# Binder mutations at an arginine-rich site on a Spy/CpxP family chaperone

A surface crowded with arginines poses a chemical problem: a partner must accommodate many positive charges as well as the nonpolar side chains among them. The target here, a Spy/CpxP family protein refolding chaperone from Hyphomicrobiales, presents such a surface to a 68-residue helical minibinder. All structures and binding outcomes are computed, and none is measured.

Target sequence: MTRRFPAAAILSFALLAGAHADAQTAQTTAAGGRGARMIERLCGAMKPAQAWGRYAERLTDRLNLDQKQKDLLRAWQEARVKAREDSRTAQCSPKPDLATFKGRLDWRQKRLEAQLASFKATRAPLEAFYAGLSDQQKASWDAFRERRGDRRRYRRGD

Starting binder: PYDFPPEALKRYMREYMAALGISPAAAEEVIDEVEDEAEDEAEDRGEPITREEFEELFYFYLDFPPEV

A model of the two together, with the target as the first chain:
Amino acid sequence: MTRRFPAAAILSFALLAGAHADAQTAQTTAAGGRGARMIERLCGAMKPAQAWGRYAERLTDRLNLDQKQKDLLRAWQEARVKAREDSRTAQCSPKPDLATFKGRLDWRQKRLEAQLASFKATRAPLEAFYAGLSDQQKASWDAFRERRGDRRRYRRGD
Amino acid sequence: PYDFPPEALKRYMREYMAALGISPAAAEEVIDEVEDEAEDEAEDRGEPITREEFEELFYFYLDFPPEV
């Protein structure tokens, strides 16, 4: 049970460690051209994610969720959407200036802060959703994640 | 599960994320999550994932933390 939740959390911690290692190299090579266009795209418009509906629908069907469990899933997905909107606002008001060294540092700091804030804001709804699952549903969740892990290993040639 | 060659697009996505200051480890997690969702969707609907759908998933997971 805990292995499946901590796997995502463990990857989030690896993100933070990796970001520290790469910061100055990426700043030197990302001198503004591609980065500036990418920031404009990231900050311009948030595409409504059809994936939210499809993900919720798939999870509902695969786990045979009852109505209370679907309400918990909805609360979690709503928290994720809000966290994304807050993160974009925090990172894009003001938009970072990737043409300057300070602007690149400011961007990296804001992105790390936004990721942590998103995790903090979405953790409780996720834990509530998972806690609302039966033992059989938790086992099914684990099996789906194991199958995803098997497919990842196959894609990588492991 | 794809109607396009995904390796070239994934290479572009890695370069895109590196330009945004995302570590290689974080970038691989984003790509893994995109591929997981794409393969689930292709299996569920019985049709391959298009390049446009893959890109939509990428921008979705780029902006949202991976799910557990």
């Amino acid at each position: 049970m805990t292995r499946r939740f901590p796997a995502a959390a463990i990857l989030s911690f690896a993100l933070l460690a990796g970001a520290h290692a790469d910061a100055q190299t990426a700043q030197t090579t990302a001198a503004g051209g591609r980065g500036a266009r990418m920031i404009e795209r990231l900050c311009g418009a948030m595409k409504p994610a059809q994936a939210w509906g499809r993900y919720a629908e798939r999870l509902t069907d695969r786990l045979n969720l009852d109505q209370k469990q679907k309400d918990l899933l909805r609360a979690w997905q709503e928290a994720r959407v809000k966290a994304r909107e807050d993160s974009r606002t925090a990172q894009c008001s003001p938009k970072p200036d990737l043409a300057t060294f300070k602007g690149r540092l400011d961007w990296r700091q804001k992105r790390l802060e936004a990721q942590l804030a998103s995790f903090k804001a979405t953790r409780a709804p996720l834990e509530a959703f998972y806690a609302g699952l039966s033992d059989q549903q938790k086992a099914s969740w684990d099996a789906f994640r194991e199958r995803r892990g098997d497919r990842r290993r196959y894609r990588r040639g492991d | 599960p794809y109607d396009f060659p995904p390796e070239a697009l994934k290479r572009y996505m890695r370069e895109y994320m590196a330009a945004l200051g995302i570590s290689p480890a974080a970038a691989e997690e984003v790509i893994d999550e995109v591929e997981d969702e794409a393969e689930d969707e292709a299996e569920d609907r019985g049709e391959p994932i298009t390049r446009e759908e893959f890109e939509e998933l990428f921008y979705f997971y780029l902006d949202f933390p991976p799910e557990v």

Each variant is built on, and compared with, the working design, meaning the best so far. All mutations are in the binder.

## p.Tyr59Asp

Engineered into the starting design, p.Tyr59Asp tightens predicted binding. In helix 3, Tyr59 packs against and hydrogen-bonds to target Arg41, whereas Asp59 only grazes target Arg84 and Arg88. The pose shifts, and binder Tyr16 now meets target Arg41. Added negative charge and repositioning may both help. The mutation is carried forward.

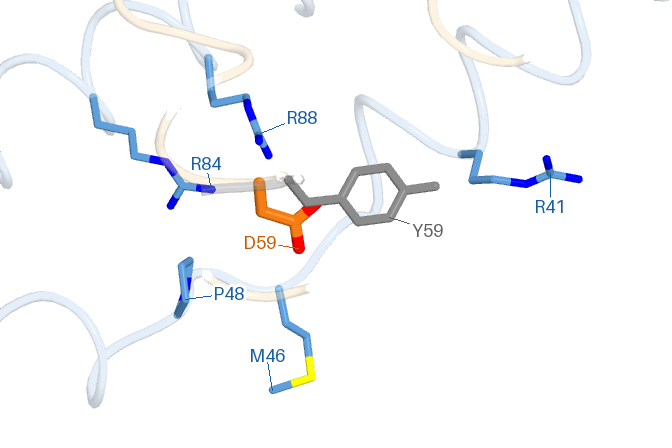
p.Tyr59Asp with target Arg41, Arg84 and Arg88 (old side chain gray, new orange, target residues blue). Here and below, any dashes link polar atoms that lie close in one sampled model; only those that persist from model to model count as bonds in the text.

## p.Asp32Thr and p.Leu62Met

Following p.Asp32Thr and p.Leu62Met, predicted affinity decreases. In helix 2, Thr32 still packs against target Arg152 but lacks the aspartate's salt bridges to target Arg155 and Arg156. Met62, in helix 3, retains a backbone hydrogen bond to target Arg111, making the lost charge the likelier cause.

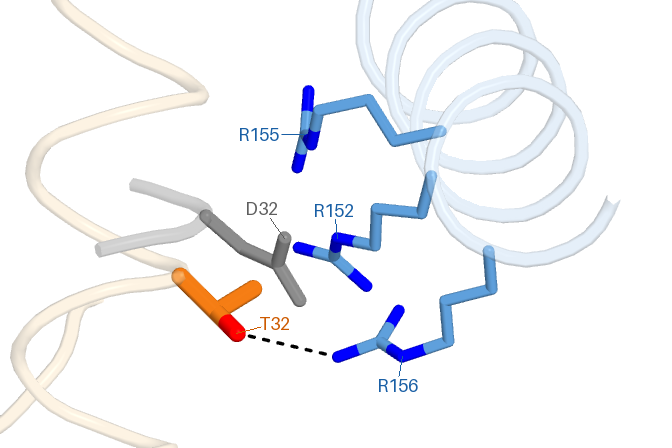
p.Asp32Thr with target Arg152, Arg155 and Arg156.

## p.Tyr16Phe and p.Phe60Met

The computed effect of p.Tyr16Phe with p.Phe60Met on binding is favorable. In helix 1, Phe16 preserves packing against target Met38 and Arg41. In helix 3, Met60 keeps target Trp52 and exchanges Arg80 and Arg84 for Ala51, perhaps because a flexible chain suits this nonpolar patch. Neither mutation can be credited alone, and both are kept.

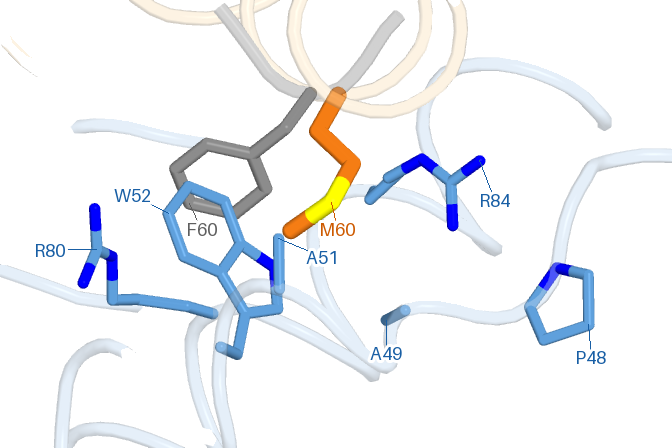
p.Phe60Met with target Ala51, Trp52, Arg80 and Arg84.

## p.Tyr12Ile

With p.Tyr12Ile, the modelled hold on the target is essentially unchanged. This helix 1 position loses its hydrogen bond to target Arg41 and merely brushes target Phe5, suggesting that the bond is dispensable. The working design retains tyrosine.

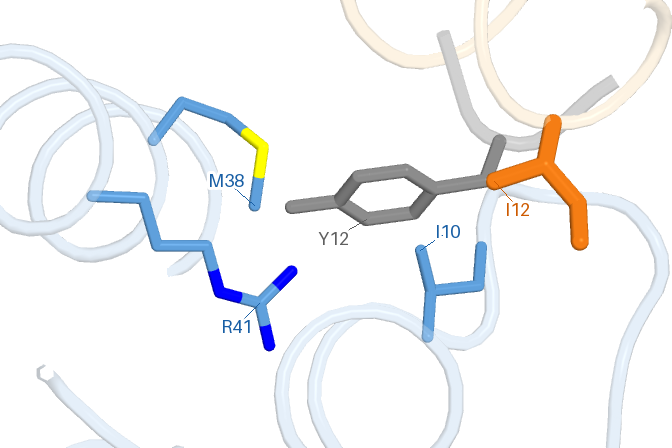
p.Tyr12Ile with target Met38 and Arg41.

## p.Phe16Gln

Under p.Phe16Gln, predicted affinity moves downward. Glutamine still reaches target Met38 but no longer packs against Arg41. A polar amide is probably a poorer partner than a ring for the methionine and the arginine's hydrocarbon stem.

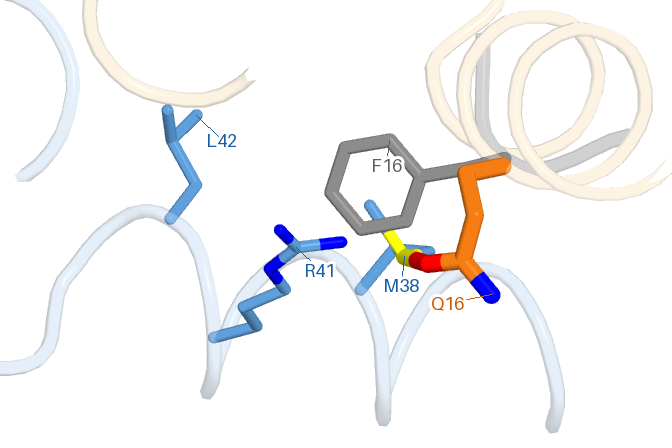
p.Phe16Gln with target Met38, Arg41 and Leu42.

## p.Glu43Leu and p.Asp63Asn

Against the working design, the p.Glu43Leu, p.Asp63Asn variant loses on predicted affinity. Leu43, in helix 2, forfeits salt bridges to target Arg147 and Arg151. In a shifted pose, Asn63 in helix 3 trades salt bridges to target Arg88 and Arg111 for packing against Leu42 and a backbone hydrogen bond to Ser87. Either lost charge could be responsible.

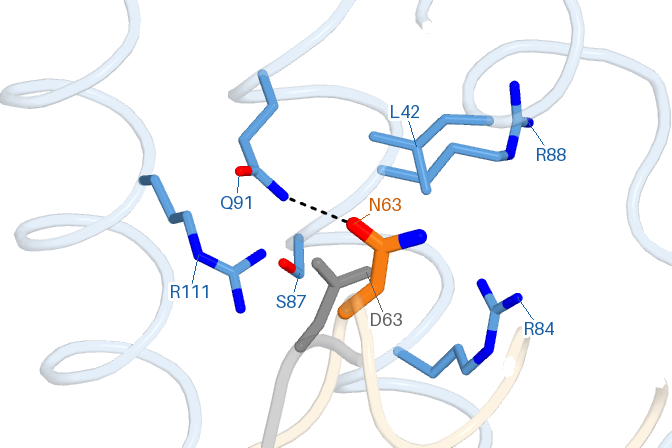
p.Asp63Asn with target Leu42, Ser87, Arg88 and Arg111.

## p.Glu53Ser and p.Phe64Gly

Together, p.Glu53Ser and p.Phe64Gly strengthen modelled binding. In helix 3, Glu53 hardly reaches target Arg54, while Ser53 makes a backbone hydrogen bond with it. In the terminal loop, Gly64 gives up broad packing around target Trp52, Arg80 and Arg84 for a backbone hydrogen bond to Arg80. The pose shifts, so less bulk may let the binder seat better, although the contributions are not separated. Both mutations enter the working design.

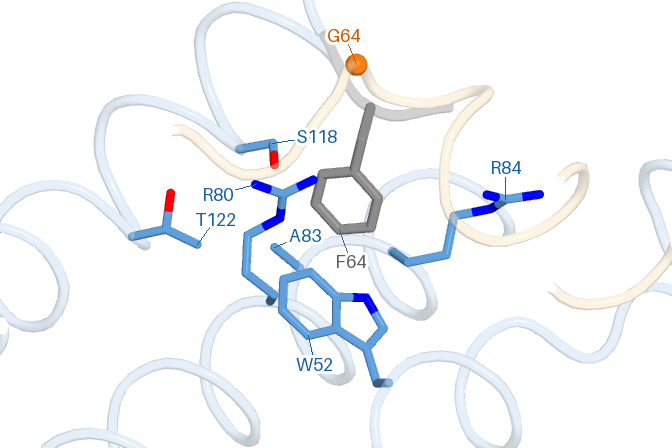
p.Phe64Gly with target Trp52, Arg80 and Arg84.

## p.Ala18Phe and p.Asp32Tyr

After p.Ala18Phe and p.Asp32Tyr, computed affinity falls. Position 18, in helix 1, has no stable target contact with either residue. Tyr32 lies against target Arg152 and Arg156, but this packing apparently does not replace the salt bridges to Arg155 and Arg156.

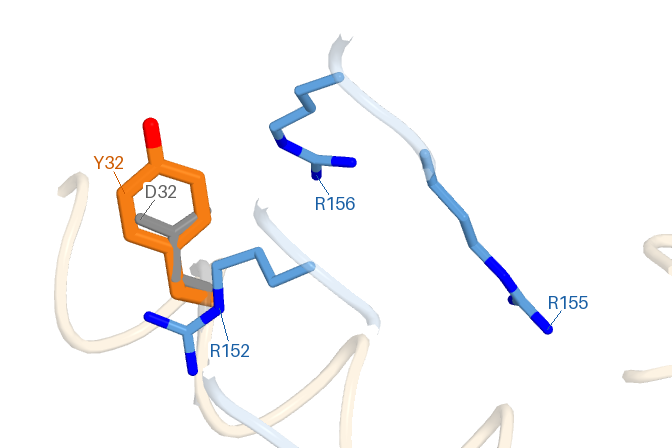
p.Asp32Tyr with target Arg152, Arg155 and Arg156.

## p.Phe16Val and p.Ala19Glu

The predicted effect of p.Phe16Val with p.Ala19Glu is about neutral. As the pose shifts, Val16 leaves target Met38, Arg41 and Leu42 for Arg37. Nearby in helix 1, Glu19 replaces a scarcely engaged alanine and forms a salt bridge to target Arg37, possibly offsetting the lost ring. Neither mutation is adopted.

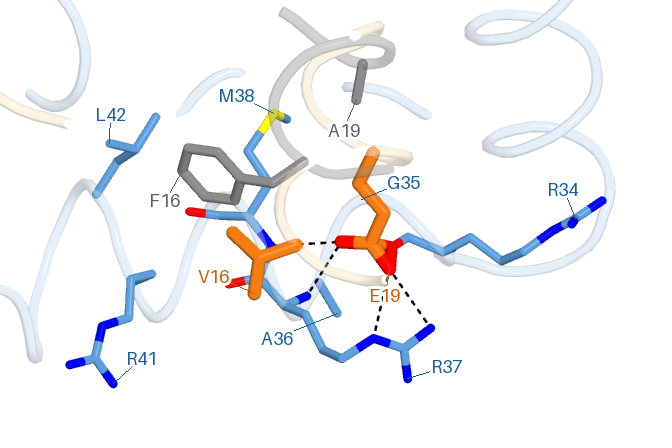
p.Phe16Val and p.Ala19Glu with target Arg37, Met38, Arg41 and Leu42.

## p.Ala18Pro and p.Glu29Val

With p.Ala18Pro and p.Glu29Val, the predicted hold loosens. Val29, in helix 2, loses the salt bridge to target Arg152. Pro18 makes no lasting target contact but could distort helix 1, consistent with the shifted pose and the loss of binder Phe16's packing against target Leu42.

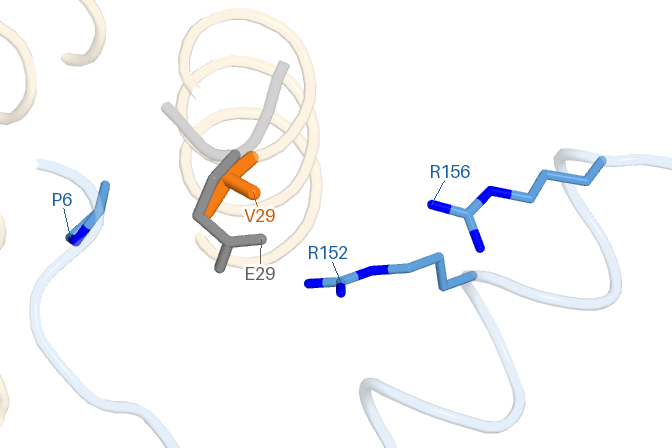
p.Glu29Val with target Arg152 and Arg156.

## p.Glu56Lys and p.Asp59Met

Under p.Glu56Lys and p.Asp59Met, modelled affinity moves sharply downward. In the working design, Glu56 in helix 3 pairs with target Arg54, while Asp59 now pairs with target Arg41 and hydrogen-bonds to the Lys47 backbone. These interactions vanish as the pose shifts, leaving Lys56 against target Met46 and Met59 against Leu42. Reversing one charge and removing another probably suits this basic surface poorly.

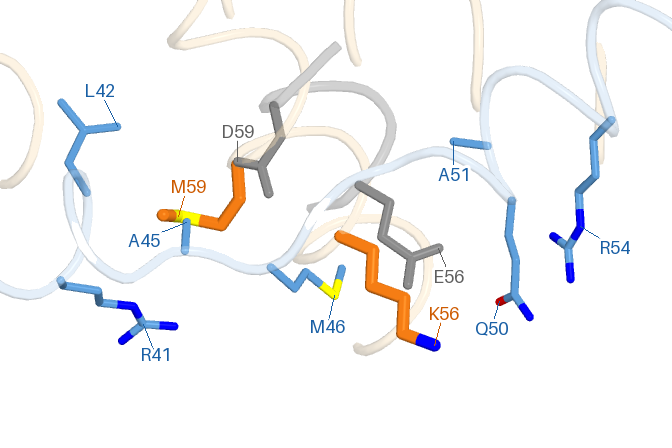
p.Glu56Lys and p.Asp59Met with target Arg41, Leu42, Met46 and Arg54.

## p.Asp36Asn and p.Glu56Ala

The p.Asp36Asn, p.Glu56Ala variant loses heavily on predicted affinity. In helix 2, Asn36 hydrogen-bonds to target Arg155 but cannot reproduce the aspartate's salt bridges to Arg152 and Arg155. Ala56 loses the pairing with target Arg54, and the pose shifts. Charge seems to matter beyond shape, though the mutations' shares are unknown.

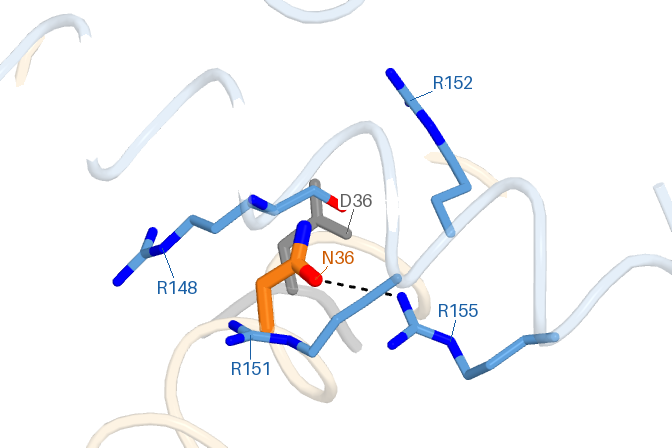
p.Asp36Asn with target Arg148, Arg151, Arg152 and Arg155.

## p.Asp44Glu and p.Pro65Arg

Introducing p.Asp44Glu and p.Pro65Arg greatly weakens predicted binding. Glu44, in helix 2, keeps the salt bridge to target Arg62, although its packing moves there from Arg58. In the terminal loop, Arg65 replaces a proline that skims target Arg80 and puts positive charge near target Arg145. Repulsion and lost loop rigidity are plausible causes, and the pose shifts.

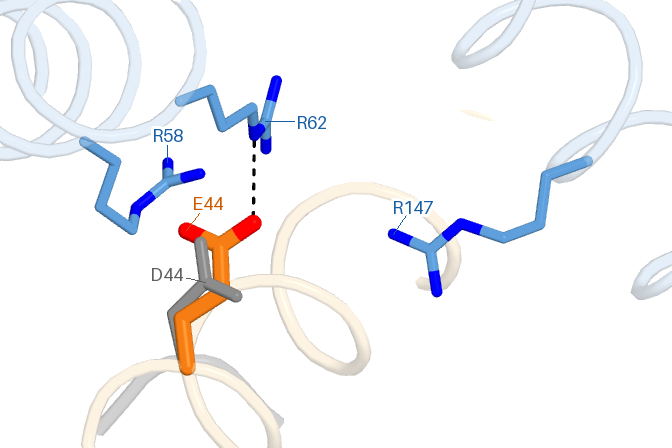
p.Asp44Glu with target Arg58 and Arg62.

## p.Met17Tyr

Following p.Met17Tyr, computed affinity decreases steeply. Neither side chain at this helix 1 position steadily touches the target, so direct contacts offer no explanation. The ring may disturb the binder's own packing, since the pose shifts and binder Glu41 loses its salt bridge to target Arg58.

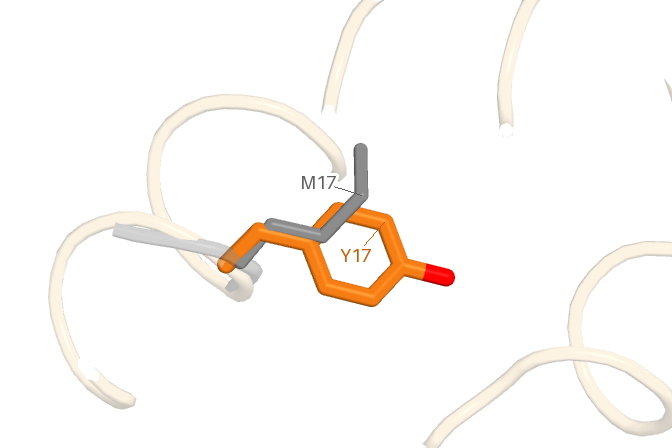
p.Met17Tyr, with no target residue close enough to be drawn.

## p.Glu15Gln and p.Leu62Tyr

The modelled effect of p.Glu15Gln with p.Leu62Tyr on binding is detrimental. In helix 1, Gln15 rests against target Arg34 without the former salt bridge. Tyr62 extends its packing from target Met46 to Leu42 and Arg84, but binder Asp63 loses its pairing with that arginine. The added packing apparently fails to compensate.

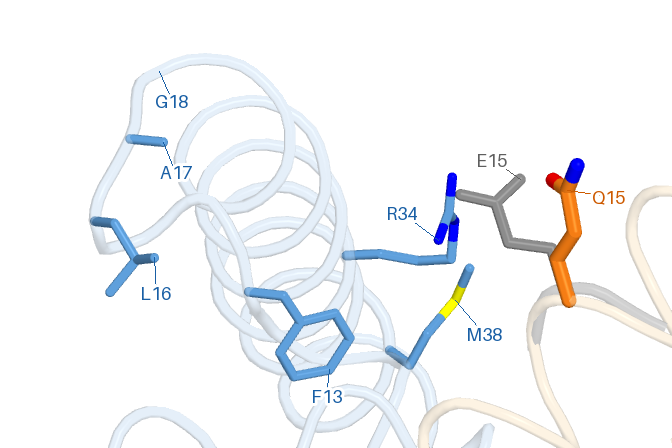
p.Glu15Gln with target Arg34 and Met38.

## p.Tyr61Gln

With p.Tyr61Gln, the predicted hold loosens greatly. Tyr61, in helix 3, only brushes target Arg148, and glutamine has no stable target contact, a difference too small to explain the result. The pose shifts and binder Glu41 disengages from target Arg58, suggesting that the ring supports the binder's fold.

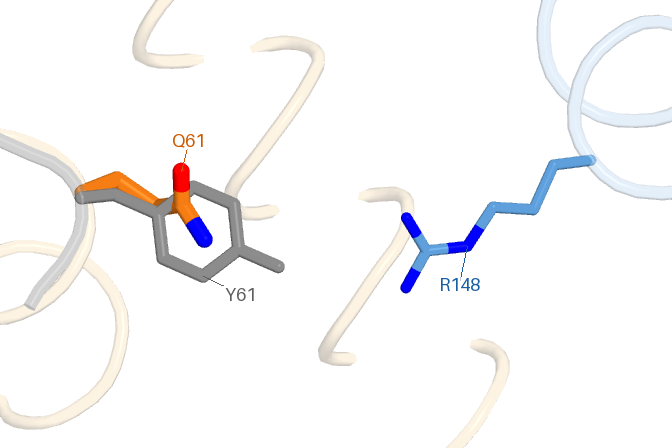
p.Tyr61Gln with target Arg148.

## p.Asp32Ala and p.Glu37Ile

Under p.Asp32Ala and p.Glu37Ile, expected affinity drops far below that of the working design. Helix 2 loses salt bridges from position 32 to target Arg155 and Arg156, and from position 37 to target Arg58 and Arg148. In the shifted pose, Ala32 packs against target Arg152 and Ile37 against Arg148, probably a poor substitute for charge pairing.

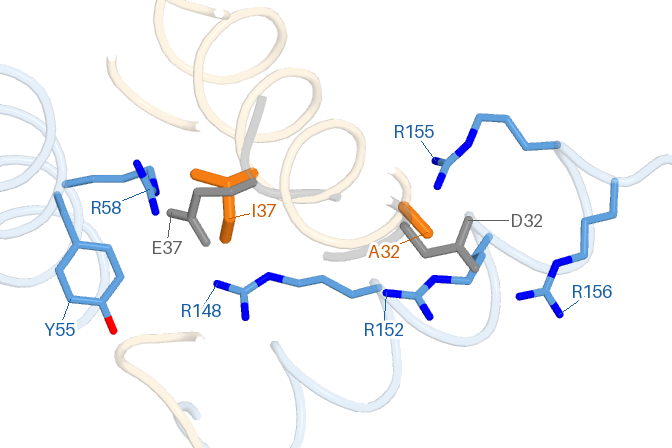
p.Asp32Ala and p.Glu37Ile with target Arg58, Arg148, Arg152, Arg155 and Arg156.

## p.Glu15Asp and p.Glu29His

Against the working design, the p.Glu15Asp, p.Glu29His variant loses on computed affinity. Asp15 retains the charge but not the salt bridge to target Arg34, perhaps because it is too short. His29 only grazes target Arg152, with which glutamate pairs. Either loss may contribute.

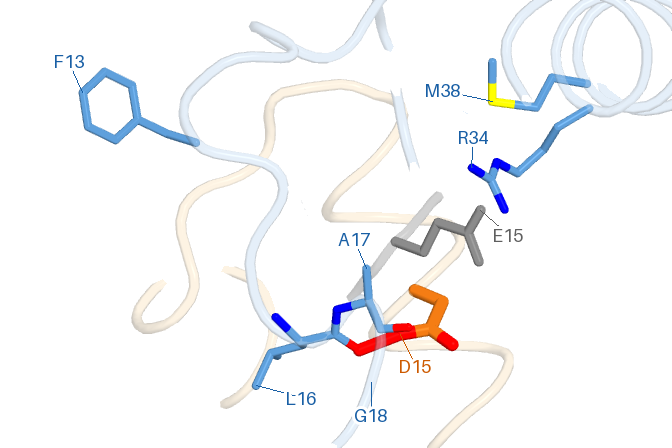
p.Glu15Asp with target Arg34 and Met38.

## The resulting design

The best design carries p.Tyr16Phe, p.Glu53Ser, p.Tyr59Asp, p.Phe60Met and p.Phe64Gly. It is predicted to bind far better than the starting design, and its interface is modelled with confidence.

Final binder: PYDFPPEALKRYMREFMAALGISPAAAEEVIDEVEDEAEDEAEDRGEPITRESFEELFDMYLDGPPEV

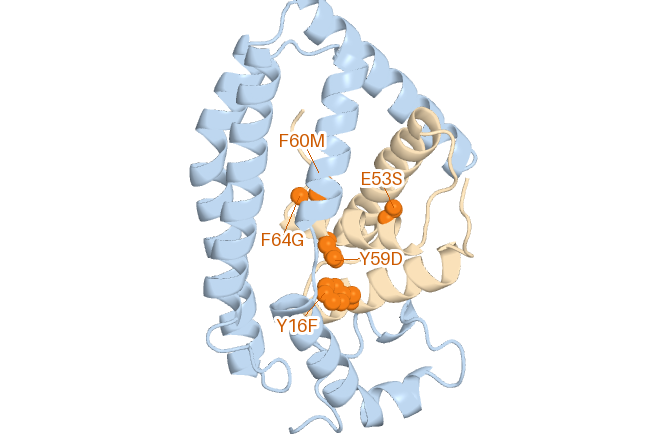
The whole final complex, with the target pale blue, the binder pale orange and side chains that differ from the start as orange spheres.

## What the predictions favor

The predictions favor an acidic helix 2, with binder Glu29, Asp32, Asp36, Glu37, Glu43 and their neighbors facing target Arg58, Arg62, Arg148, Arg151, Arg152, Arg155 and Arg156. Elsewhere, binder Glu15, Glu56, Asp59 and Asp63 pair with target Arg34, Arg54, Arg41 and Arg84, respectively. Most of this evidence comes from paired mutations, so the pattern is firmer than any single assignment.

Nonpolar contacts complement these charges, with binder Phe16 against target Met38 and Leu42, and binder Met60 against target Ala51, Trp52 and Tyr55. Valine at position 16 is tolerated alongside Glu19, whereas glutamine alone is disfavored. Small residues at binder positions 53 and 64, making backbone hydrogen bonds, are favored as a pair.

The models argue against neutralizing acids that form salt bridges, shortening binder Glu15, or placing positive charge near the target's arginines. They also favor retaining binder Met17 and Tyr61, where the tested replacements are costly despite little or no direct contact with the target.